The target is tungsten formylmethanofuran dehydrogenase from Sphingobacterium.

Target sequence: MKKLQYNIDIIAPKELVADQMIGKETYPKWTTPFSPTSDFEGGWNKGNKIKFTSLDEHGKKHGVLAEIVEHIPHQFITMHHYGYLHGDQEITEGPELAGWENSFENYYFEEKEGVTTVRVEVTDDGEHSEHMNEIWPKALEKLKAMCEG

Starting minibinder sequence: MSEAEEVVLNLPKDVMEEAINPYIFLASIPGPIAKAQLKHSLKDIIKEHFGVELSDEVVEKLMKIVARRGMKKLRRMRRRERQ

Modelled complex:
């Protein structure tokens, strides 16, 4: 298991940047490099369950189930991935989920002199790191453009 | 070589393309979760087409083949988006 990290500097207040990153209307816009139908269902408050979803080419929904472990507004958000969607079923147990206790996705926001640094951390098994390293910077550039534009 | 291994090593092109699709849609998902979802989807696809249950060992071989081909397809799709 590896921790992947991505950073971007955005010339905007951290409150705006954080709100754009997790907003119901804005999240699908900056996350299009992951999927044109990327979206979420749920909430971002500590203890909330949230589903990160996309549709395949047949319209079937895929998704990651997460719990918000901590959320300090406009400072950081930590979330634990605990399961996935398979059709209409939520899969949260089973031998294929071994090792998920260490699967996290974290966002950090730090502002200095009008510039917000966004840092993203994602747990990965090493098989997707090449794709992640291509996609995360593109998504963060879209977030930057949204915040700065 | 088992019946399951022969099926996996000799997948028809159309079934291989069907198997690649779940990799593409799961590629943006953190690895442990993507691995579990991909394994589940691949077992379903093989069972539906051939009536064969894949052991964990055999499905992991298929996952590696699918990941390599799926990554190539993802790179091609991203190049088109930039154009």
């Amino acid at each position: 298991m590896k921790k992947l990290q991505y950073n971007i500097d955005i010339i905007a207040p951290k409150e705006l940047v954080a709100d754009q990153m997790i907003g119901k209307e804005t999240y699908p816009k900056w996350t299009t490099p992951f999927s044109p139908t990327s979206d979420f269902e749920g909430g971002w408050n500590k203890g909330n369950k949230i589903k990160f979803t996309s549709l395949d080419e047949h319209g079937k929904k895929h998704g990651v189930l997460a719990e918000i472990v901590e959320h300090i507004p406009h400072q950081f958000i930590t979330m634990h991935h605990y399961g996935y969607l398979h059709g209409d079923q939520e899969i949260t147990e089973g031998p294929e989920l071994a090792g998920w206790e260490n699967s996290f996705e974290n966002y950090y926001f730090e502002e200095k002199e009008g510039v917000t640094t966004v840092r993203v951390e994602v747990t990965d098994d090493g098989e997707h790191s090449e794709h992640m390293n291509e996609i995360w910077p593109k998504a963060l550039e879209k977030l930057k453009a949204m915040c700065e534009g | 070589m088992s019946e399951a291994e022969e099926v996996v090593l000799n997948l028809p092109k159309d079934v291989m393309e069907e198997a690649i699709n779940p990799y593409i849609f799961l590629a943006s998902i953190p690895g442990p979760i993507a691995k579990a979802q991909l394994k589940h989807s691949l077992k379903d696809i093989i069972k539906e087409h051939f009536g064969v249950e894949l052991s964990d060992e055999v499905v992991e071989k298929l996952m590696k083949i699918v990941a390599r081909r799926g990554m190539k397809k993802l790179r091609r799709m991203r190049r088109r988006e930039r154009q």

All structures and outcomes described here are computed predictions, and none rests on a measurement of binding.

The first step, D44N in helix 3 of the binder, is predicted to be harmful. The aspartate hydrogen-bonds to target H86, and with asparagine the model cannot place the binder reliably. Since the two side chains are similar in size, the carboxylate itself probably matters. The starting design remains the running best.

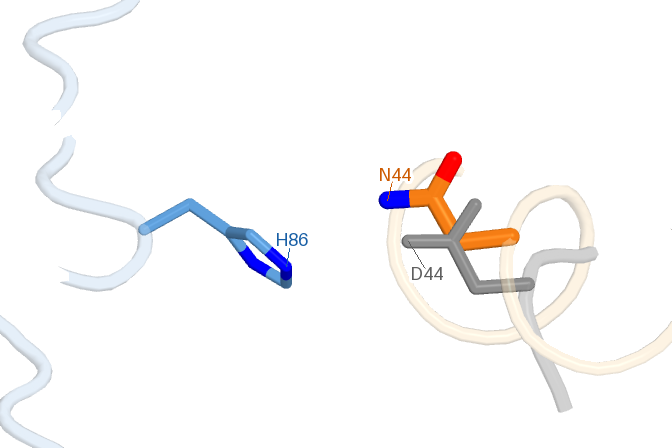
Binder D44N beside target H86, with the old side chain in gray, the new one in orange and the target residue in blue. Each close-up shows one of several predicted models, with close polar atoms joined by dashes; the text counts only contacts that most of the models share.

With A34E, also in helix 3, the design is less likely to bind, by the model. The alanine only grazes target H128, and the glutamate variant has no dependable docked arrangement. A longer, charged side chain may be hard to accommodate here, and alanine stays.

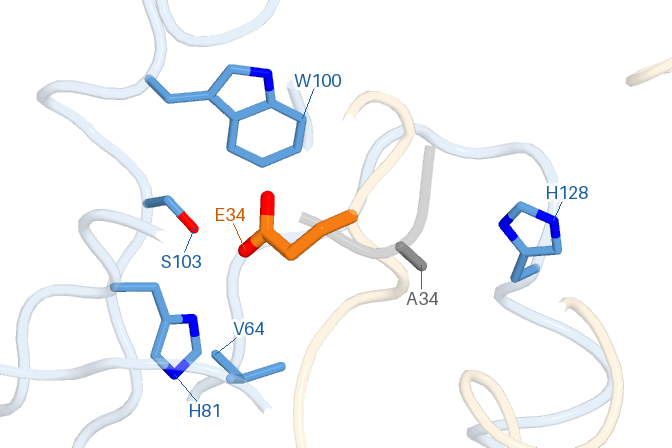
Binder A34E among target V64, H81, W100 and H128.

R78N, in helix 4, is predicted to be harmless. Arginine hydrogen-bonds to target H131, forms a salt bridge with E134 and lies against I135, whereas asparagine merely brushes target P33 and K138. The arginine's contacts thus appear dispensable, but the replacement offers no advantage and is not kept.

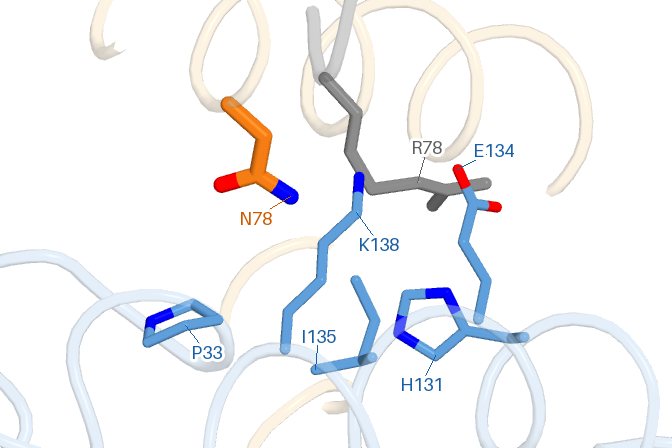
Binder R78N with target P33, H131, E134, I135 and K138.

Pairing F25Y in helix 2 with S28Y in the following loop leaves predicted binding about the same. Binder Y25 retains target L55 and D56 and trades H62 for E57, hydrogen-bonding to its backbone. Binder Y28 reaches target F52 as well as F34. Their separate effects are unknown, and neither is carried forward.

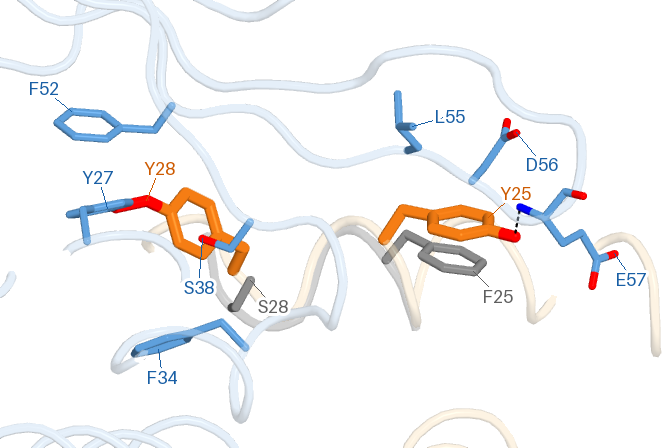
Binder F25Y and S28Y with target F34, F52, L55, D56 and E57.

The loop replacement P30N is predicted to be neutral. Proline rests against target H81 and V122, while asparagine lies against V64, and binder G31 loses its backbone hydrogen bond to target D124. The loop seems to tolerate some rearrangement. Proline is retained.

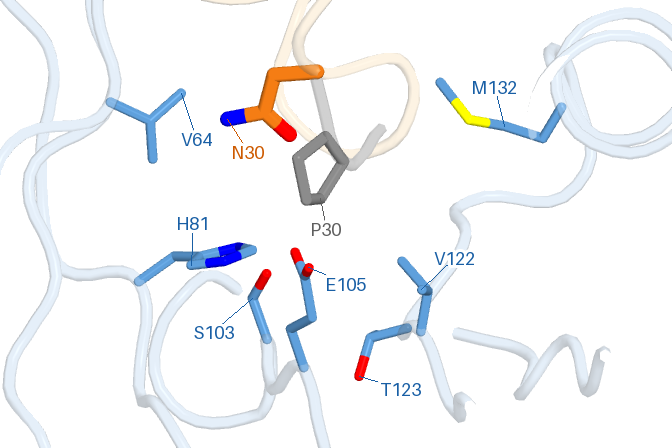
Binder P30N with target V64, H81 and V122.

I29V, in the same loop, makes little difference to predicted binding. Valine is one carbon smaller but still meets target V64, which may explain the tolerance, although binder Q37 loses its hydrogen bond to the backbone of target L85. The running best is unchanged.

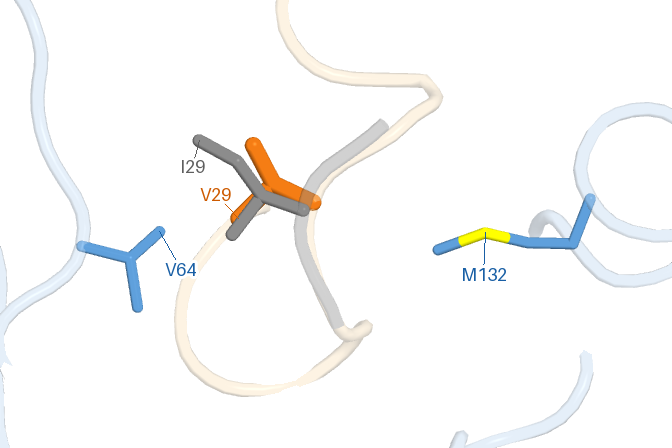
Binder I29V with target V64 and M132.

I33M, in helix 3, is predicted to boost binding. Methionine keeps target V64, H81 and W100 and exchanges Y84 for Y82 and G83, perhaps because an unbranched chain adapts more readily to this largely nonpolar patch. Elsewhere, binder D44 gains a salt bridge with target K60, while binder Q37 and H40 lose hydrogen bonds to target L85 and H86, respectively. This variant becomes the running best.

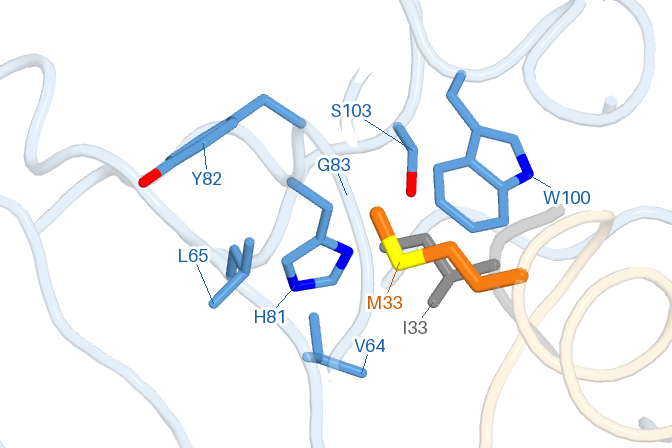
Binder I33M among target V64, H81, Y82, G83 and W100.

On that background, M63Y in helix 4 is predicted to be harmless. Methionine has no lasting contact with the target, whereas tyrosine hydrogen-bonds to target E127. Packing losses at binder A27, I29 and P30 may offset this bond and the gains at P32 and M33. The replacement is set aside.

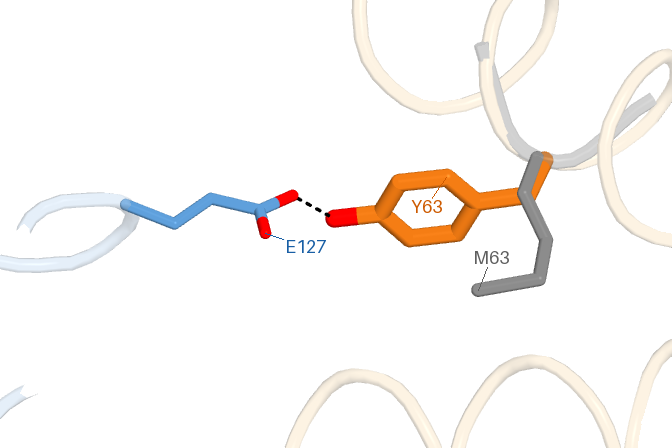
Binder M63Y beside target E127.

The loop variant I29Q is about as likely to bind as the running best, by the model. Glutamine gives up nonpolar contact with target V64 for hydrogen bonds to target S54 and the backbone of F34. The polar partners seem to compensate without adding anything, and glutamine is not adopted.

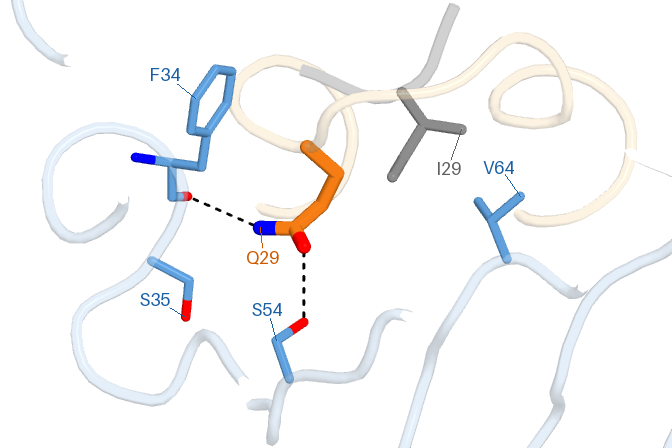
Binder I29Q with target F34, S35, S54 and V64.

Y23Q, in helix 2, is predicted to diminish binding. The tyrosine only skims target H131, yet with glutamine the model finds no convincing complex. So slight a contact does not explain the result, although the ring may support the binder's own fold. Tyrosine stays.

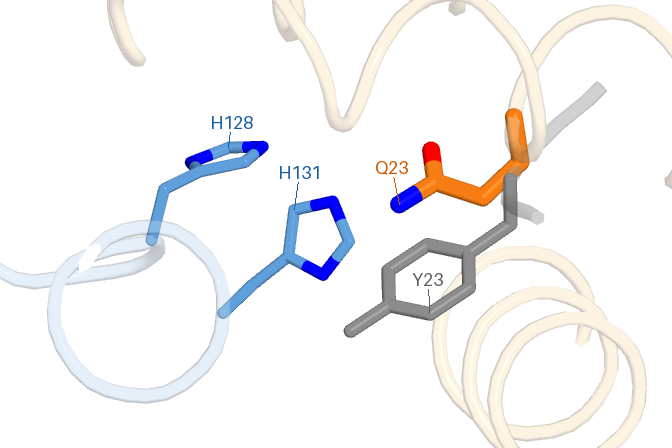
Binder Y23Q near target H128 and H131.

Back in the loop, I29L is predicted to be helpful. Leucine meets target V64 just as isoleucine does, while binder M33 loses target Y82 and binder Q37 loses a hydrogen bond to the backbone of target G63. These contacts do not account for the gain. Because valine and glutamine are both neutral, leucine's particular shape may matter more than hydrophobicity alone. L29 joins M33 in the running best.

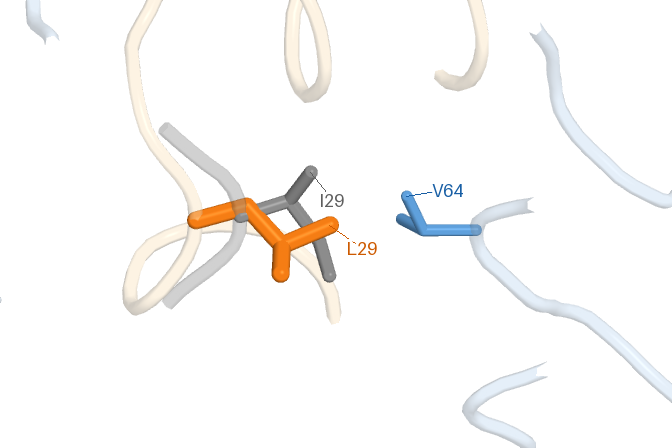
Binder I29L beside target V64.

E18R, in helix 2, makes the design less likely to bind, by the model. Glutamate has no persistent partner, and arginine hardly reaches target H58. Meanwhile, binder F25 loses its packing against target S54, L55 and H62, so the charge reversal may act indirectly by shifting the helix. It is discarded.

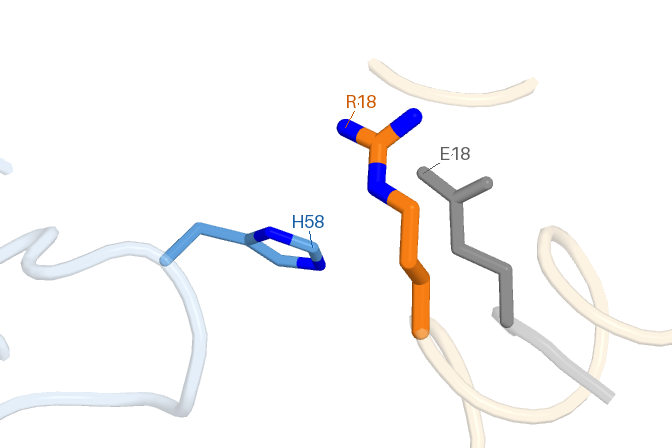
Binder E18R near target H58.

The helix 3 replacement A36W is predicted to be very harmful. Alanine sits against target Y84, and with tryptophan the binder's position becomes uncertain. The helix probably approaches too closely here to admit an indole ring. Alanine is kept.

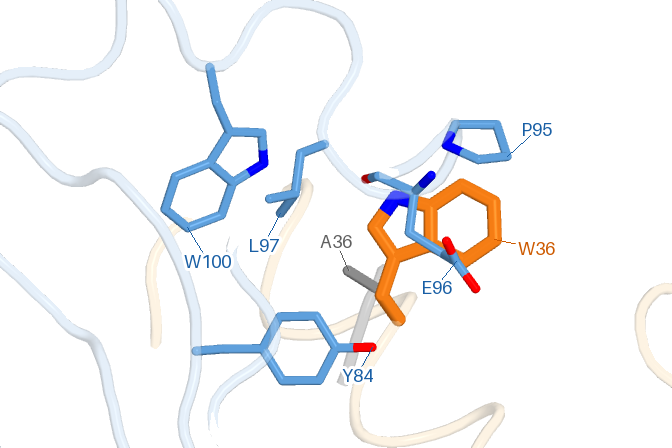
Binder A36W among target Y84, E96, L97 and W100.

At the neighbouring position, Q37L is predicted to diminish binding. Both side chains lie against target Y84, and farther away binder R78 loses a salt bridge with target E130. The local contacts offer no clear cause, though branched leucine may fit less well than the more extended glutamine. The running best stands.

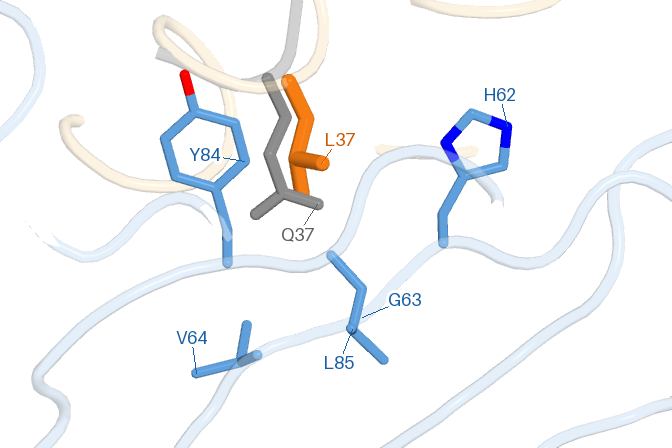
Binder Q37L with target G63, V64, Y84 and L85.

With H40N, a turn further along helix 3, the design is far less likely to bind, by the model. Histidine hydrogen-bonds to target Y84 and H86 and nestles against both and against I91. The asparagine variant yields no trustworthy binding mode, suggesting that a small amide cannot supply the ring's combination of polarity and packing. Histidine remains.

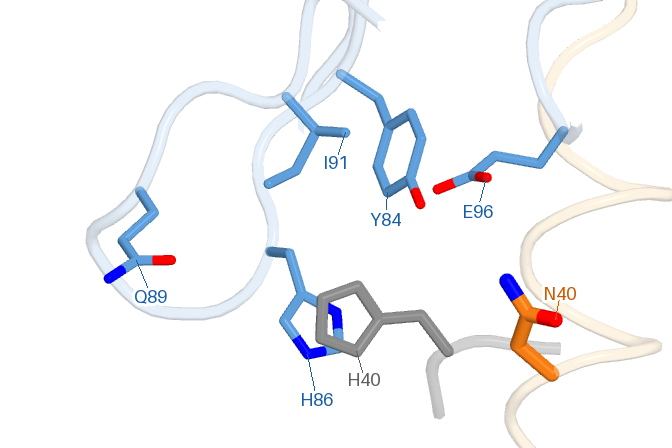
Binder H40N with target Y84, H86, Q89 and I91.

Q37M, in helix 3, is predicted to boost binding. Methionine preserves the contact with target Y84 and extends to V64, although binder F25 and A36 lose some packing. Given the result with leucine, the benefit plausibly comes from a nonpolar chain that is also long and flexible. M37 enters the running best.

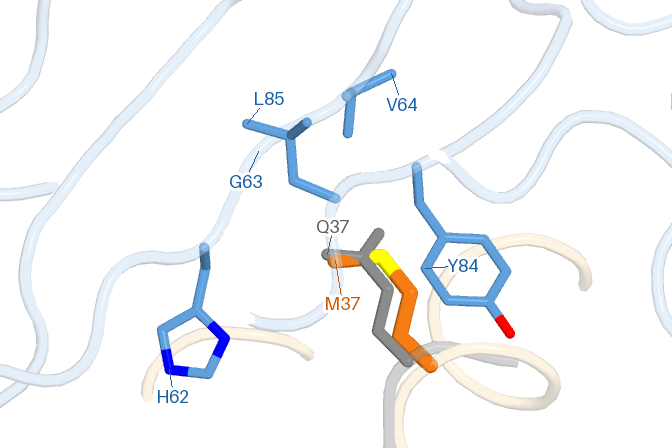
Binder Q37M with target G63, V64, Y84 and L85.

Together, P22M in helix 2 and M33I in helix 3 are predicted to boost binding greatly. Proline scarcely meets target H62, whereas methionine lies against both H62 and D56. Binder position 33, returned to isoleucine, still contacts target V64, H81 and W100. Binder E18 now hydrogen-bonds to target H58, though it also nears the like-charged E57, and binder H40 and R78 lose hydrogen bonds to target H86 and H131, respectively. The added packing at position 22 is a plausible contributor, but neither replacement is tested alone on this background. Both are carried forward.

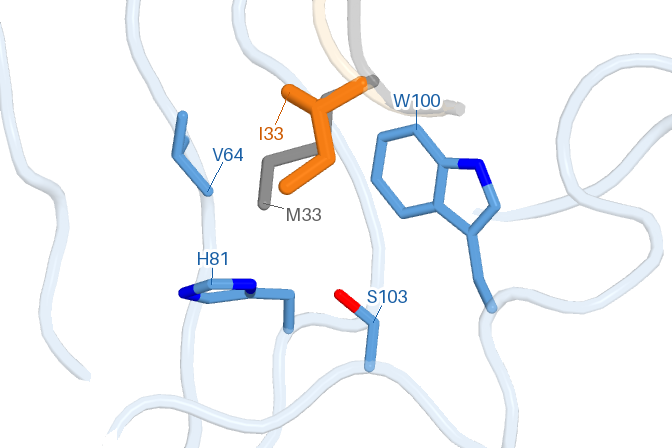
Binder M33I among target V64, H81, W100 and S103.

A27S, in helix 2, is predicted to be harmless. Either small side chain rests against target H131, and binder N21 gains packing against target E57. The hydroxyl seems to find no useful partner, and alanine is retained.

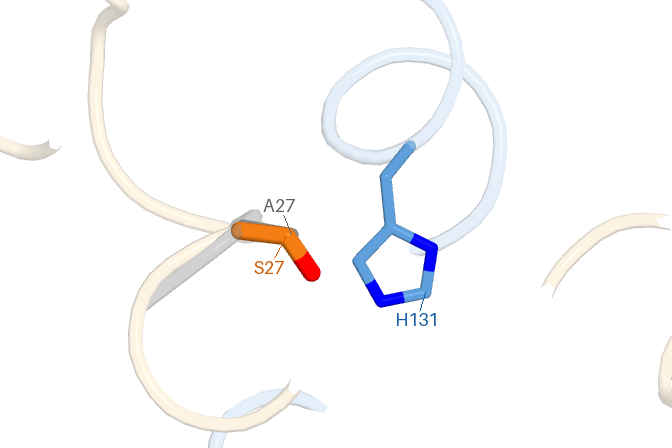
Binder A27S beside target H131.

Repeated on the current running best, R78N in helix 4 leaves predicted binding essentially unchanged. Asparagine stays in contact with target E134 but lacks the arginine's salt bridge to E130. Binder E81 also ceases to sit near the like-charged target E134, which may compensate. The replacement is not kept.

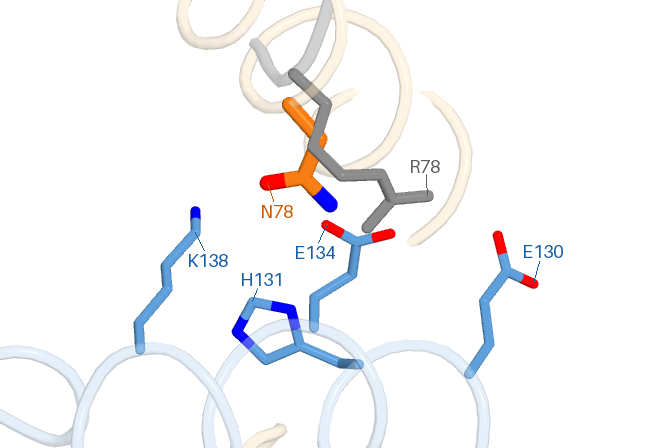
Binder R78N with target E130, H131, E134 and K138.

The best design overall carries P22M, I29L and Q37M, with position 33 back at its original isoleucine. By the model, it is far more likely to bind than the starting design, and its interface is predicted with confidence.

Final minibinder sequence: MSEAEEVVLNLPKDVMEEAINMYIFLASLPGPIAKAMLKHSLKDIIKEHFGVELSDEVVEKLMKIVARRGMKKLRRMRRRERQ

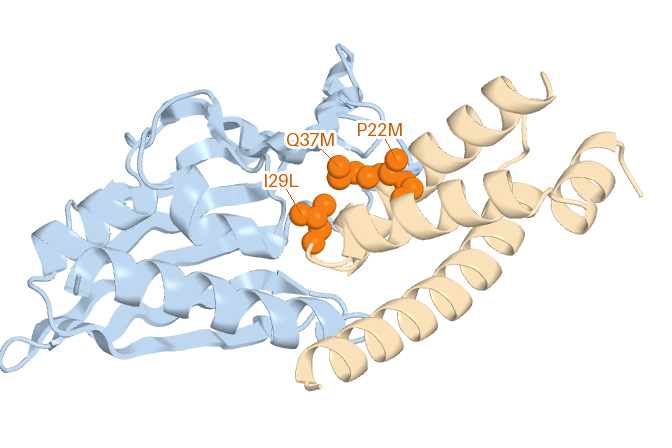
The whole final complex, with the target in pale blue, the binder in pale orange and the side chains from P22M, I29L and Q37M as orange spheres.

The predictions favor a binder whose helix 3 and preceding loop cover target V64, H81, Y84 and W100 with well-fitted nonpolar side chains. In the binder, this means leucine at 29, isoleucine or methionine at 33, and methionine rather than leucine at 37, with small residues at 34 and 36. Beside this patch they favor specific polar groups: binder H40 against target Y84 and H86, and binder D44 facing target K60 and H86. In helix 2, binder M22, favored in combination with I33, joins F25 against target D56 and H62.

The predictions are more permissive at binder positions 27, 30, 63 and 78, where the replacements tried change little, even when a hydrogen bond or salt bridge is gained or lost. In the binder, they disfavor glutamate at 34, a bulky ring at 36, asparagine at 40 or 44, arginine at 18 and glutamine in place of Y23, even though that tyrosine makes little contact with the target.